# Mutating a minibinder against a DsbD N-terminal domain protein

The target was the thiol:disulfide interchange protein DsbD N-terminal domain-containing protein from Solibacteraceae.

Target sequence: MKKIAFAAILTAALMAAPSDPVAWKLQTASAAPVKPGARFNVKLLATVQNGWHLYSMKPMAEGPIATRIWIGDGQPFSLAGGVQAPDPQVVQDPTLGMEVELYEGEAQFTLPVKIAAGTAAGAHALVVSASYQSCNDKICLPPKTVKVEIPVTVAR

Starting binder: MVEELTPEQRARLARRLFRRVQEKAAERGSGDQAAIPKDLKYVVVVRGDASFETVREIFARGGAPPDVFTAEDLDELIREVLAA

This is the structural model for those sequences.
Amino acid sequence: MKKIAFAAILTAALMAAPSDPVAWKLQTASAAPVKPGARFNVKLLATVQNGWHLYSMKPMAEGPIATRIWIGDGQPFSLAGGVQAPDPQVVQDPTLGMEVELYEGEAQFTLPVKIAAGTAAGAHALVVSASYQSCNDKICLPPKTVKVEIPVTVAR
Amino acid sequence: MVEELTPEQRARLARRLFRRVQEKAAERGSGDQAAIPKDLKYVVVVRGDASFETVREIFARGGAPPDVFTAEDLDELIREVLAA
Repeated sequence: MKKIAFAAILTAALMAAPSDPVAWKLQTASAAPVKPGARFNVKLLATVQNGWHLYSMKPMAEGPIATRIWIGDGQPFSLAGGVQAPDPQVVQDPTLGMEVELYEGEAQFTLPVKIAAGTAAGAHALVVSASYQSCNDKICLPPKTVKVEIPVTVAR
Repeated sequence: MVEELTPEQRARLARRLFRRVQEKAAERGSGDQAAIPKDLKYVVVVRGDASFETVREIFARGGAPPDVFTAEDLDELIREVLAA
């Protein structure tokens, strides 16, 4: 009698990059199909690791890099209006002599989305891009761009 | 070169250093190598040390490639801060 225990293939030796303290999740309120030409809201949730913070969407000419959220070209989806951001914590940095707007814990953004009127029925992918920078009290990580994807079913 | 920077000028310099190294790294495709240790602001603003050798060493600790930020970049930022 023999049991073939094929262990899962391990690729741990290829892990090199520092972990990202911000996790992003994209959701719709409903899984129901959407009609071509319709508008609907999508929620983008940032979950920030304890001890870290994310900056708001308010542009800054100096210092840390603000969050940007967009829907890239080449999709039947586009923003139908401005991204609605939650109220941030406003913090003074006395060493840098500036005010910054921060998120700690969770930040949920609401995206008004429009789907093009000529969009074919069936499964599509909505891809949202976020560009952001995160810092703790010791270091600011490089700015990063991520893409977050969710399936959307288009009705006839 | 110019007179000693005021505390406000040092704060502005630190803010611009923070942004400039990341912009320069991104231009070279090295944007993922431009973390910034927070002691940059302490060294520049509180200790008043904006020498190129010191700034370059701090950026190197953040992983910036050794030639991404130059002495000419620093001189330009100091001139901008003095002109404002």

All structures and binding changes described here were predicted by a computational model, and none was measured.

## Step 1: L82→R

The binder's L82, in helix 4, had no lasting contact with the target. With L82→R, binding was predicted to be severely compromised.

The model could no longer place the binder reliably, which the contacts did not explain. Replacing a hydrophobic side chain with a charged one may have disturbed the binder's own fold. The starting design was kept.

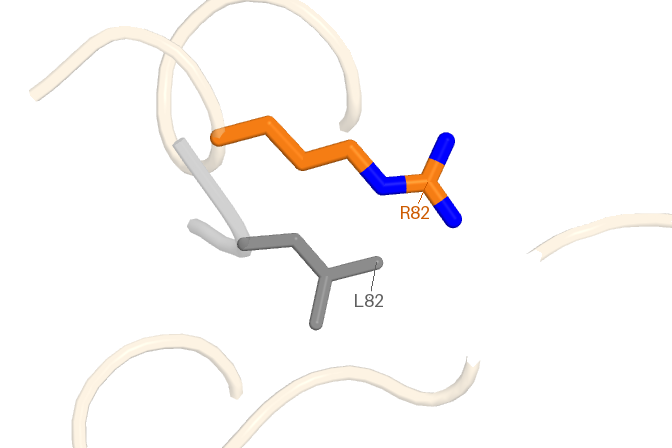
L82→R, with no target residue near enough to draw; in the close-ups, old side chains are gray, new ones orange and target residues blue. The close-ups each come from a single predicted structure, whose polar contacts are dashed; only those that persist from model to model count as bonds in the text.

## Step 2: D32→P

The binder's loop residue D32 only grazed target P142. For this binder, D32→P greatly hindered predicted binding.

No dependable complex emerged, and the mutation was dropped. Proline restricts the backbone and lacks an amide hydrogen, so it may have prevented the loop from taking the shape it needed.

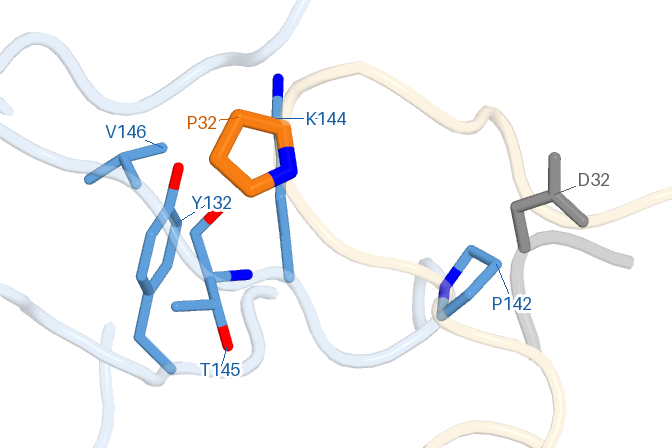
D32→P with the designs superposed, near target Y132, P142, K144, T145 and V146.

## Step 3: F18→H

F18, in the binder's helix 1, rested against target G63, P64, Q133 and C140. Introducing F18→H brought a steep decline in predicted binding.

The binder's position became uncertain. Histidine is also aromatic, but it is smaller and more polar, and probably filled this largely nonpolar site less well. F18 stayed.

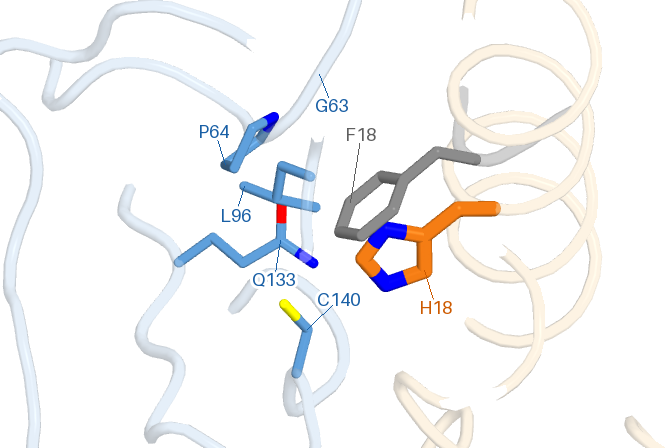
F18→H among target G63, P64, L96, Q133 and C140.

## Step 4: R15→A/F18→M/R19→H

Flanking F18, the binder's R15 formed a salt bridge with target E62, lay against L96 and M98, and hydrogen-bonded to the backbone of G63 and L96. The binder's R19 touched target E62 and I65 and hydrogen-bonded to the backbone of M60, E62, G63 and P64. If all three mutations were made, the model indicated, binding would be badly compromised.

The variant had no credible placement and was discarded. Neither alanine nor histidine has arginine's reach, and methionine lacks a flat ring, but the damage could not be assigned to one mutation.

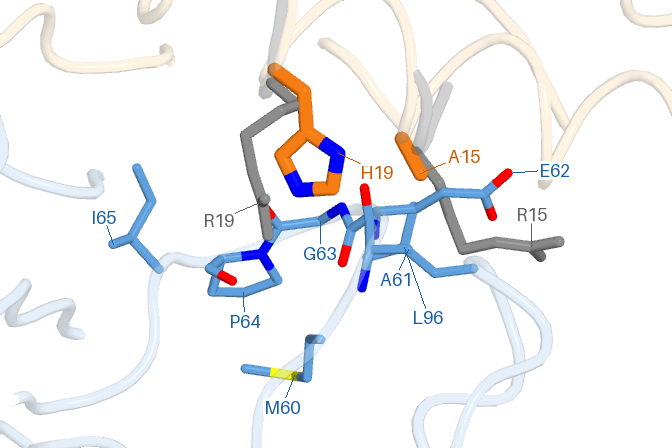
R15→A and R19→H with the designs superposed, beside target M60 to I65 and L96.

## Step 5: R12→D/A34→L/K38→R

The binder's R12 and A34 brushed target E62 and P142, respectively. Its K38, in helix 2, lay along target C135 and D137 to C140, hydrogen-bonding to the backbone of N136 and K138. This combination strongly hindered predicted binding.

The model found no convincing arrangement, and the set was dropped. Aspartate might have repelled target E62, or either larger side chain might have crowded its surroundings.

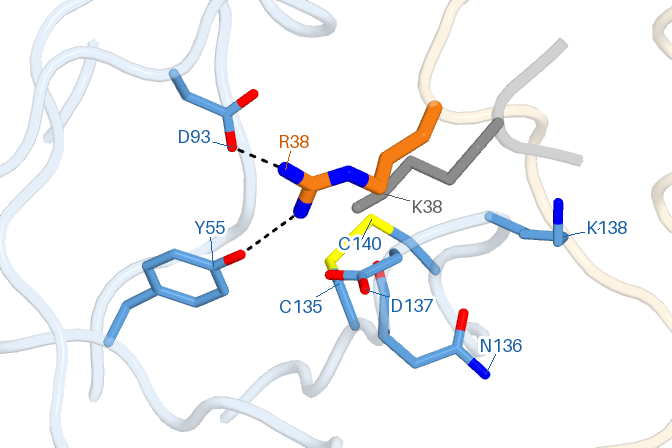
K38→R near target Y55, D93, C135 to K138 and C140.

## Step 6: A11→V/R16→L/I36→L

The binder's A11 touched target L96, its R16 formed a salt bridge with target E62, and its I36 made a backbone-to-backbone hydrogen bond with target C140. Introducing these mutations produced a large decline in modelled binding.

The binder docked differently. V11 met target T95 and L96, L16 had no stable partner, and L36 lay against target S131 and P143 instead of bonding to C140. Losing both polar links plausibly contributed, though no mutation was isolated. The starting design remained the best design so far.

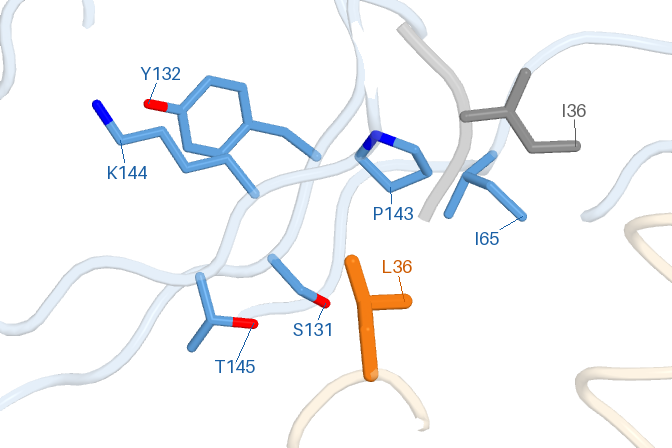
I36→L with the designs superposed, near target I65, S131, Y132 and P143 to T145.

## Step 7: Q22→A/Q33→L/P65→A

The binder's Q22, in helix 1, hydrogen-bonded to target Q133 and touched P143. Of the two binder loop residues, Q33 skimmed target P142 and P65 had no regular contact. With these mutations made, binding was predicted to improve.

A22 kept the contact with target P143 but lost the hydrogen bond, L33 settled against target P142, and A65 stayed clear of the interface. The binder's Y42 also gained contact with target T95. Leucine against a proline ring was a plausible hydrophobic gain, although the credit could not be divided. All three mutations were carried forward in the best design so far.

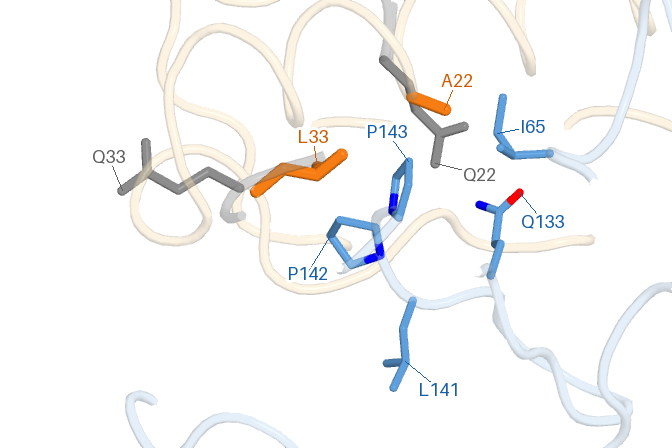
Q22→A and Q33→L beside target I65, Q133 and L141 to P143.

## Step 8: A34→V

The binder's loop residue A34 lightly touched target L141 and P142. For this binder, A34→V sharply hindered predicted binding.

V34 made only glancing contact with target C140 to P142, and the binder shifted. It gained contacts, including its F52 with target W52 and its F59 with target I139. However, binder R16 lost contact with target E62, R19 lost its bond to that residue's backbone, and A35 left target I139. The branched side chain may have been too bulky for the loop's original arrangement. A34 was retained.

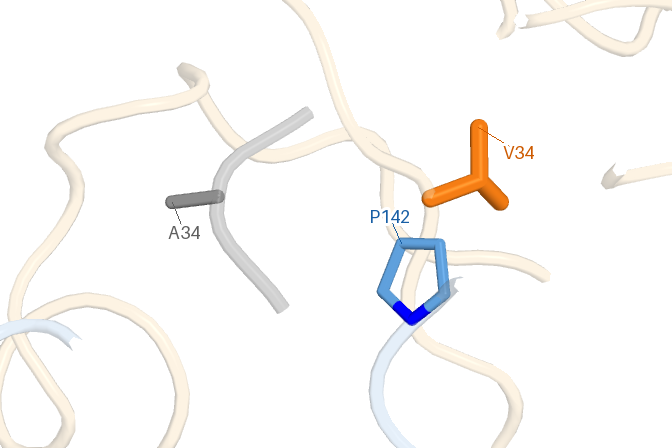
A34→V with the designs superposed, next to target P142.

## Step 9: A25→L/A34→V/A60→R

The binder's A25, in helix 1, grazed target P142, as did A34. Its A60, in helix 3, had no persistent target contact. Introducing this set led to a steep fall in predicted binding.

The complex could not be modelled with confidence, and the set was discarded. A34→V had been damaging alone and might have sufficed, so little could be inferred about the other two.

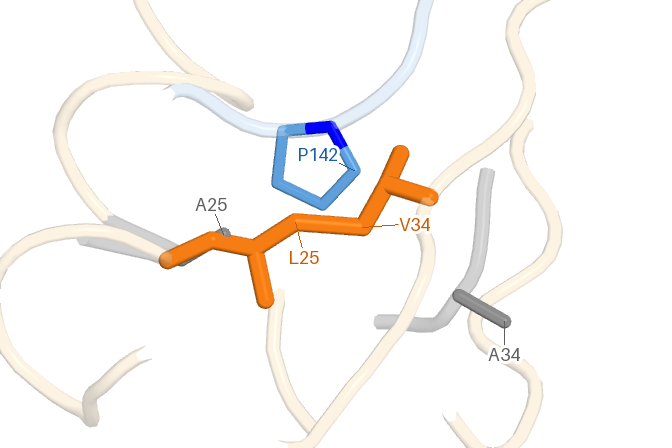
A25→L and A34→V near target P142.

## Step 10: R19→I/A22→I/A34→V

The binder's R19 bonded to the target backbone between M60 and P64, its A22 touched target P143, and its A34 skimmed target L141 and P142. If these mutations were made, the prediction ran, binding would be heavily compromised.

No reliable docking remained. Isoleucine could not supply arginine's side-chain hydrogen bonds, a likely cost on top of A34→V. The effect of A22→I could not be separated, and none was kept.

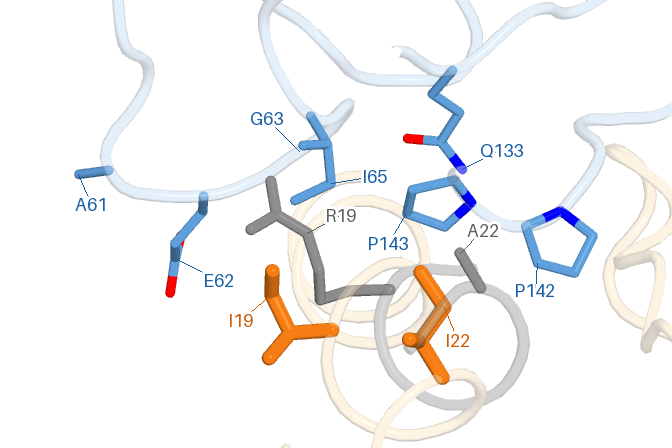
R19→I and A22→I near target A61 to G63, I65, Q133, P142 and P143.

## Step 11: S30→L

The binder's S30 sat in a loop without a regular target partner. For this binder, S30→L greatly hindered computed binding.

L30 only brushed target P142. Farther away, the binder's K41 lost its salt bridge with target D93, and its Y42 and V45 lost contact with target T95. A change in loop shape may have displaced helix 2, so S30 stayed.

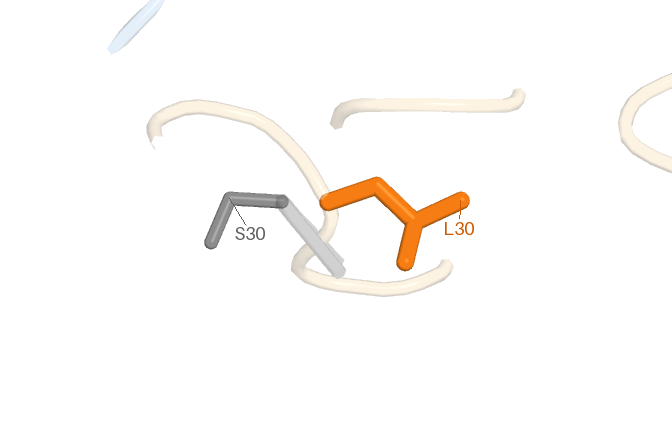
S30→L, with no target residue close enough to appear.

## Step 12: R16→H/R19→K/K41→H

The binder's R16 paired with target E62 while its R19 bonded to the nearby target backbone. Its K41 formed a salt bridge with target D93 and touched T95 and L96. Introducing these mutations gave a large decline in predicted binding.

H16 still touched target E62 and H41 lay against target T95 to G97, but neither formed a salt bridge. K19 touched target A61 and E62 and kept only the hydrogen bond to M60. The binder's K38 took over the pairing with target D93, while its R15 lost hold of target L96 and its Y42 left target T95. Lysine preserved the charge at position 19 but apparently could not reproduce the bonding of arginine's broad guanidinium group. That was one of several possible costs, and the set was dropped.

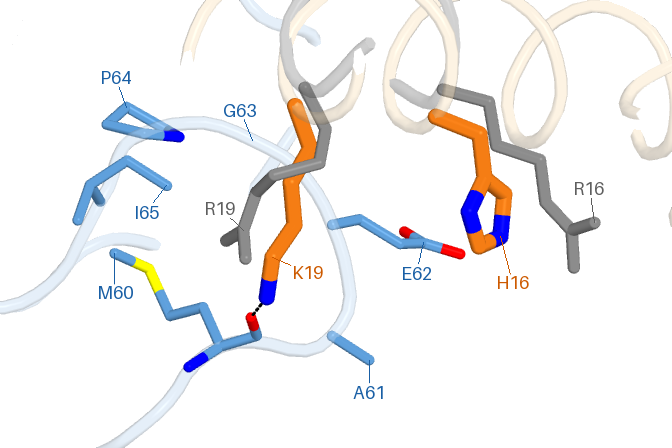
R16→H and R19→K beside target M60 to I65.

## Step 13: R15→D/A34→L/I36→T

The binder's R15 spanned target E62, G63, L96 and M98. Its A34 grazed target L141 and P142, and its I36 bonded through the backbone to target C140. With these mutations made, binding was expected to be severely compromised.

The model gave no trustworthy complex, and the set was discarded. Placing aspartate near target E62 probably turned attraction into repulsion, though the loop mutations could also have contributed.

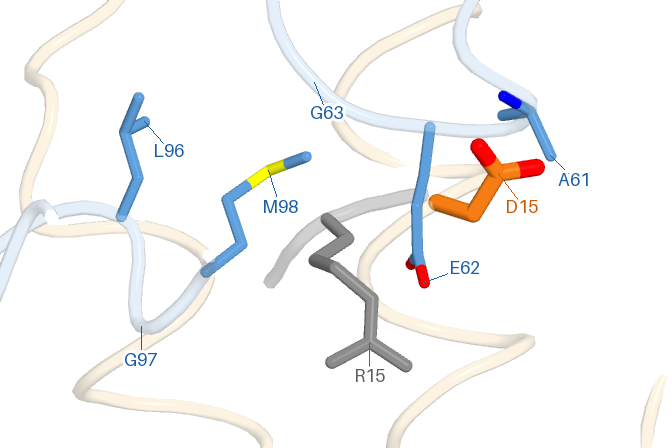
R15→D near target A61 to G63 and L96 to M98.

## Step 14: G31→S

The binder's loop residue G31 made no sustained target contact. For this binder, G31→S was roughly binding-neutral in the prediction.

S31 likewise stayed off the target, suggesting that the loop could accommodate a small polar side chain here without benefit. The best design so far kept G31.

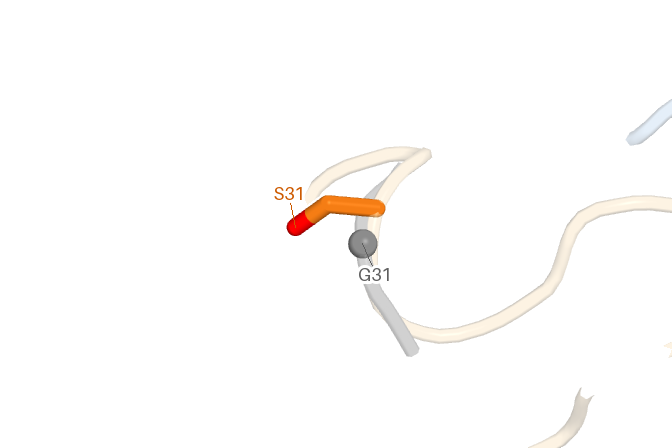
G31→S, with no target residue within drawing range.

## Step 15: R15→K/R19→E/K38→R

The binder's R15 and R19 both engaged target E62 and the neighboring backbone, while its K38 lay along target N136 to C140. Introducing this trio caused a steep decline in predicted binding.

The binder had no well-defined position, and the mutations were dropped. Glutamate at position 19 would have faced acidic target E62 without arginine's hydrogen-bond donors, making it a likely cause. The two charge-preserving swaps could not be judged separately.

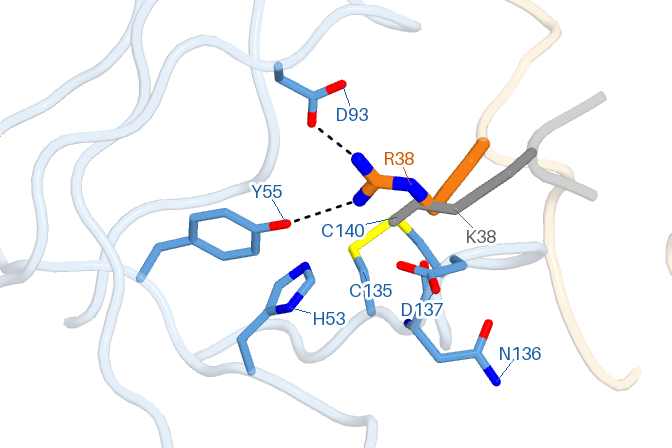
K38→R near target H53, Y55, D93, C135 to D137 and C140.

## Step 16: A11→I/F18→M/I36→L

The binder's A11 touched target L96, its F18 nestled among target G63, P64, Q133 and C140, and its I36 bonded to the backbone of target C140. If these mutations were made, the model suggested, binding would be greatly compromised.

No convincing complex formed, and the set was discarded. All three replacements were hydrophobic, which suggested that shape mattered at one or more of these positions.

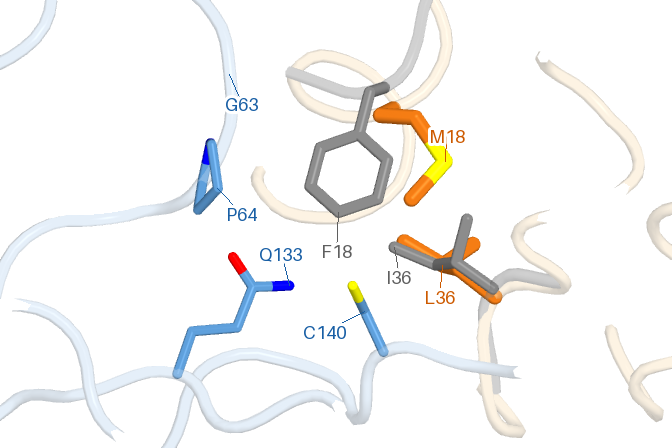
F18→M and I36→L near target G63, P64, Q133 and C140.

## Step 17: A22→S

The binder's A22 rested against target P143. For this binder, A22→S helped predicted binding.

S22 kept that contact, added one with target I65, and restored the hydrogen bond to target Q133 that glutamine had originally made. Serine probably succeeded by supplying a polar group with little added bulk. The mutation was kept.

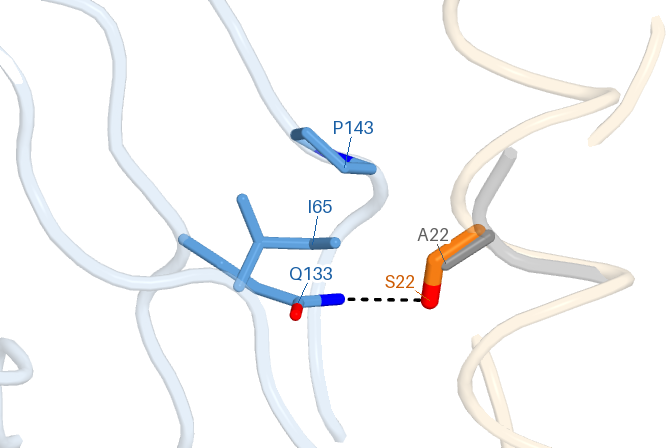
A22→S beside target I65, Q133 and P143.

## The final design

The best design overall carried Q22→S/Q33→L/P65→A. It was predicted to bind far better than the starting design, with a confidently modelled interface.

Final binder: MVEELTPEQRARLARRLFRRVSEKAAERGSGDLAAIPKDLKYVVVVRGDASFETVREIFARGGAAPDVFTAEDLDELIREVLAA

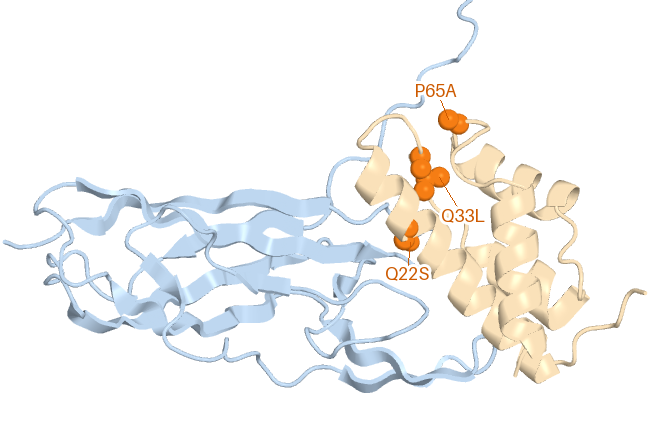
The final complex, with the target pale blue, the binder pale orange and the side chains that differ from the start as orange spheres.

## What this target wanted from a binder

The predictions favored a basic face on helix 1. Binder R12, R15 and R16 formed salt bridges with target E62, and R19 bonded to the surrounding target backbone. These arginines were replaced only in combinations, so their individual importance remained an inference. The evidence was more direct for phenylalanine at binder position 18, against target P64 and C140, and for serine over alanine at position 22, beside target Q133.

In the binder's loop, the favored design had hydrophobic L33 against target P142, small A34, and I36 bonding through its backbone to target C140. On helix 2, binder K38 followed target C135 to C140, K41 paired with target D93, and Y42 and V45 covered target T95.

The predictions argued against acidic binder residues facing target E62, greater bulk at binder positions 30 and 34, proline at 32 and arginine at 82. Even positions with little or no target contact could be sensitive, probably because they held the contacting residues in place.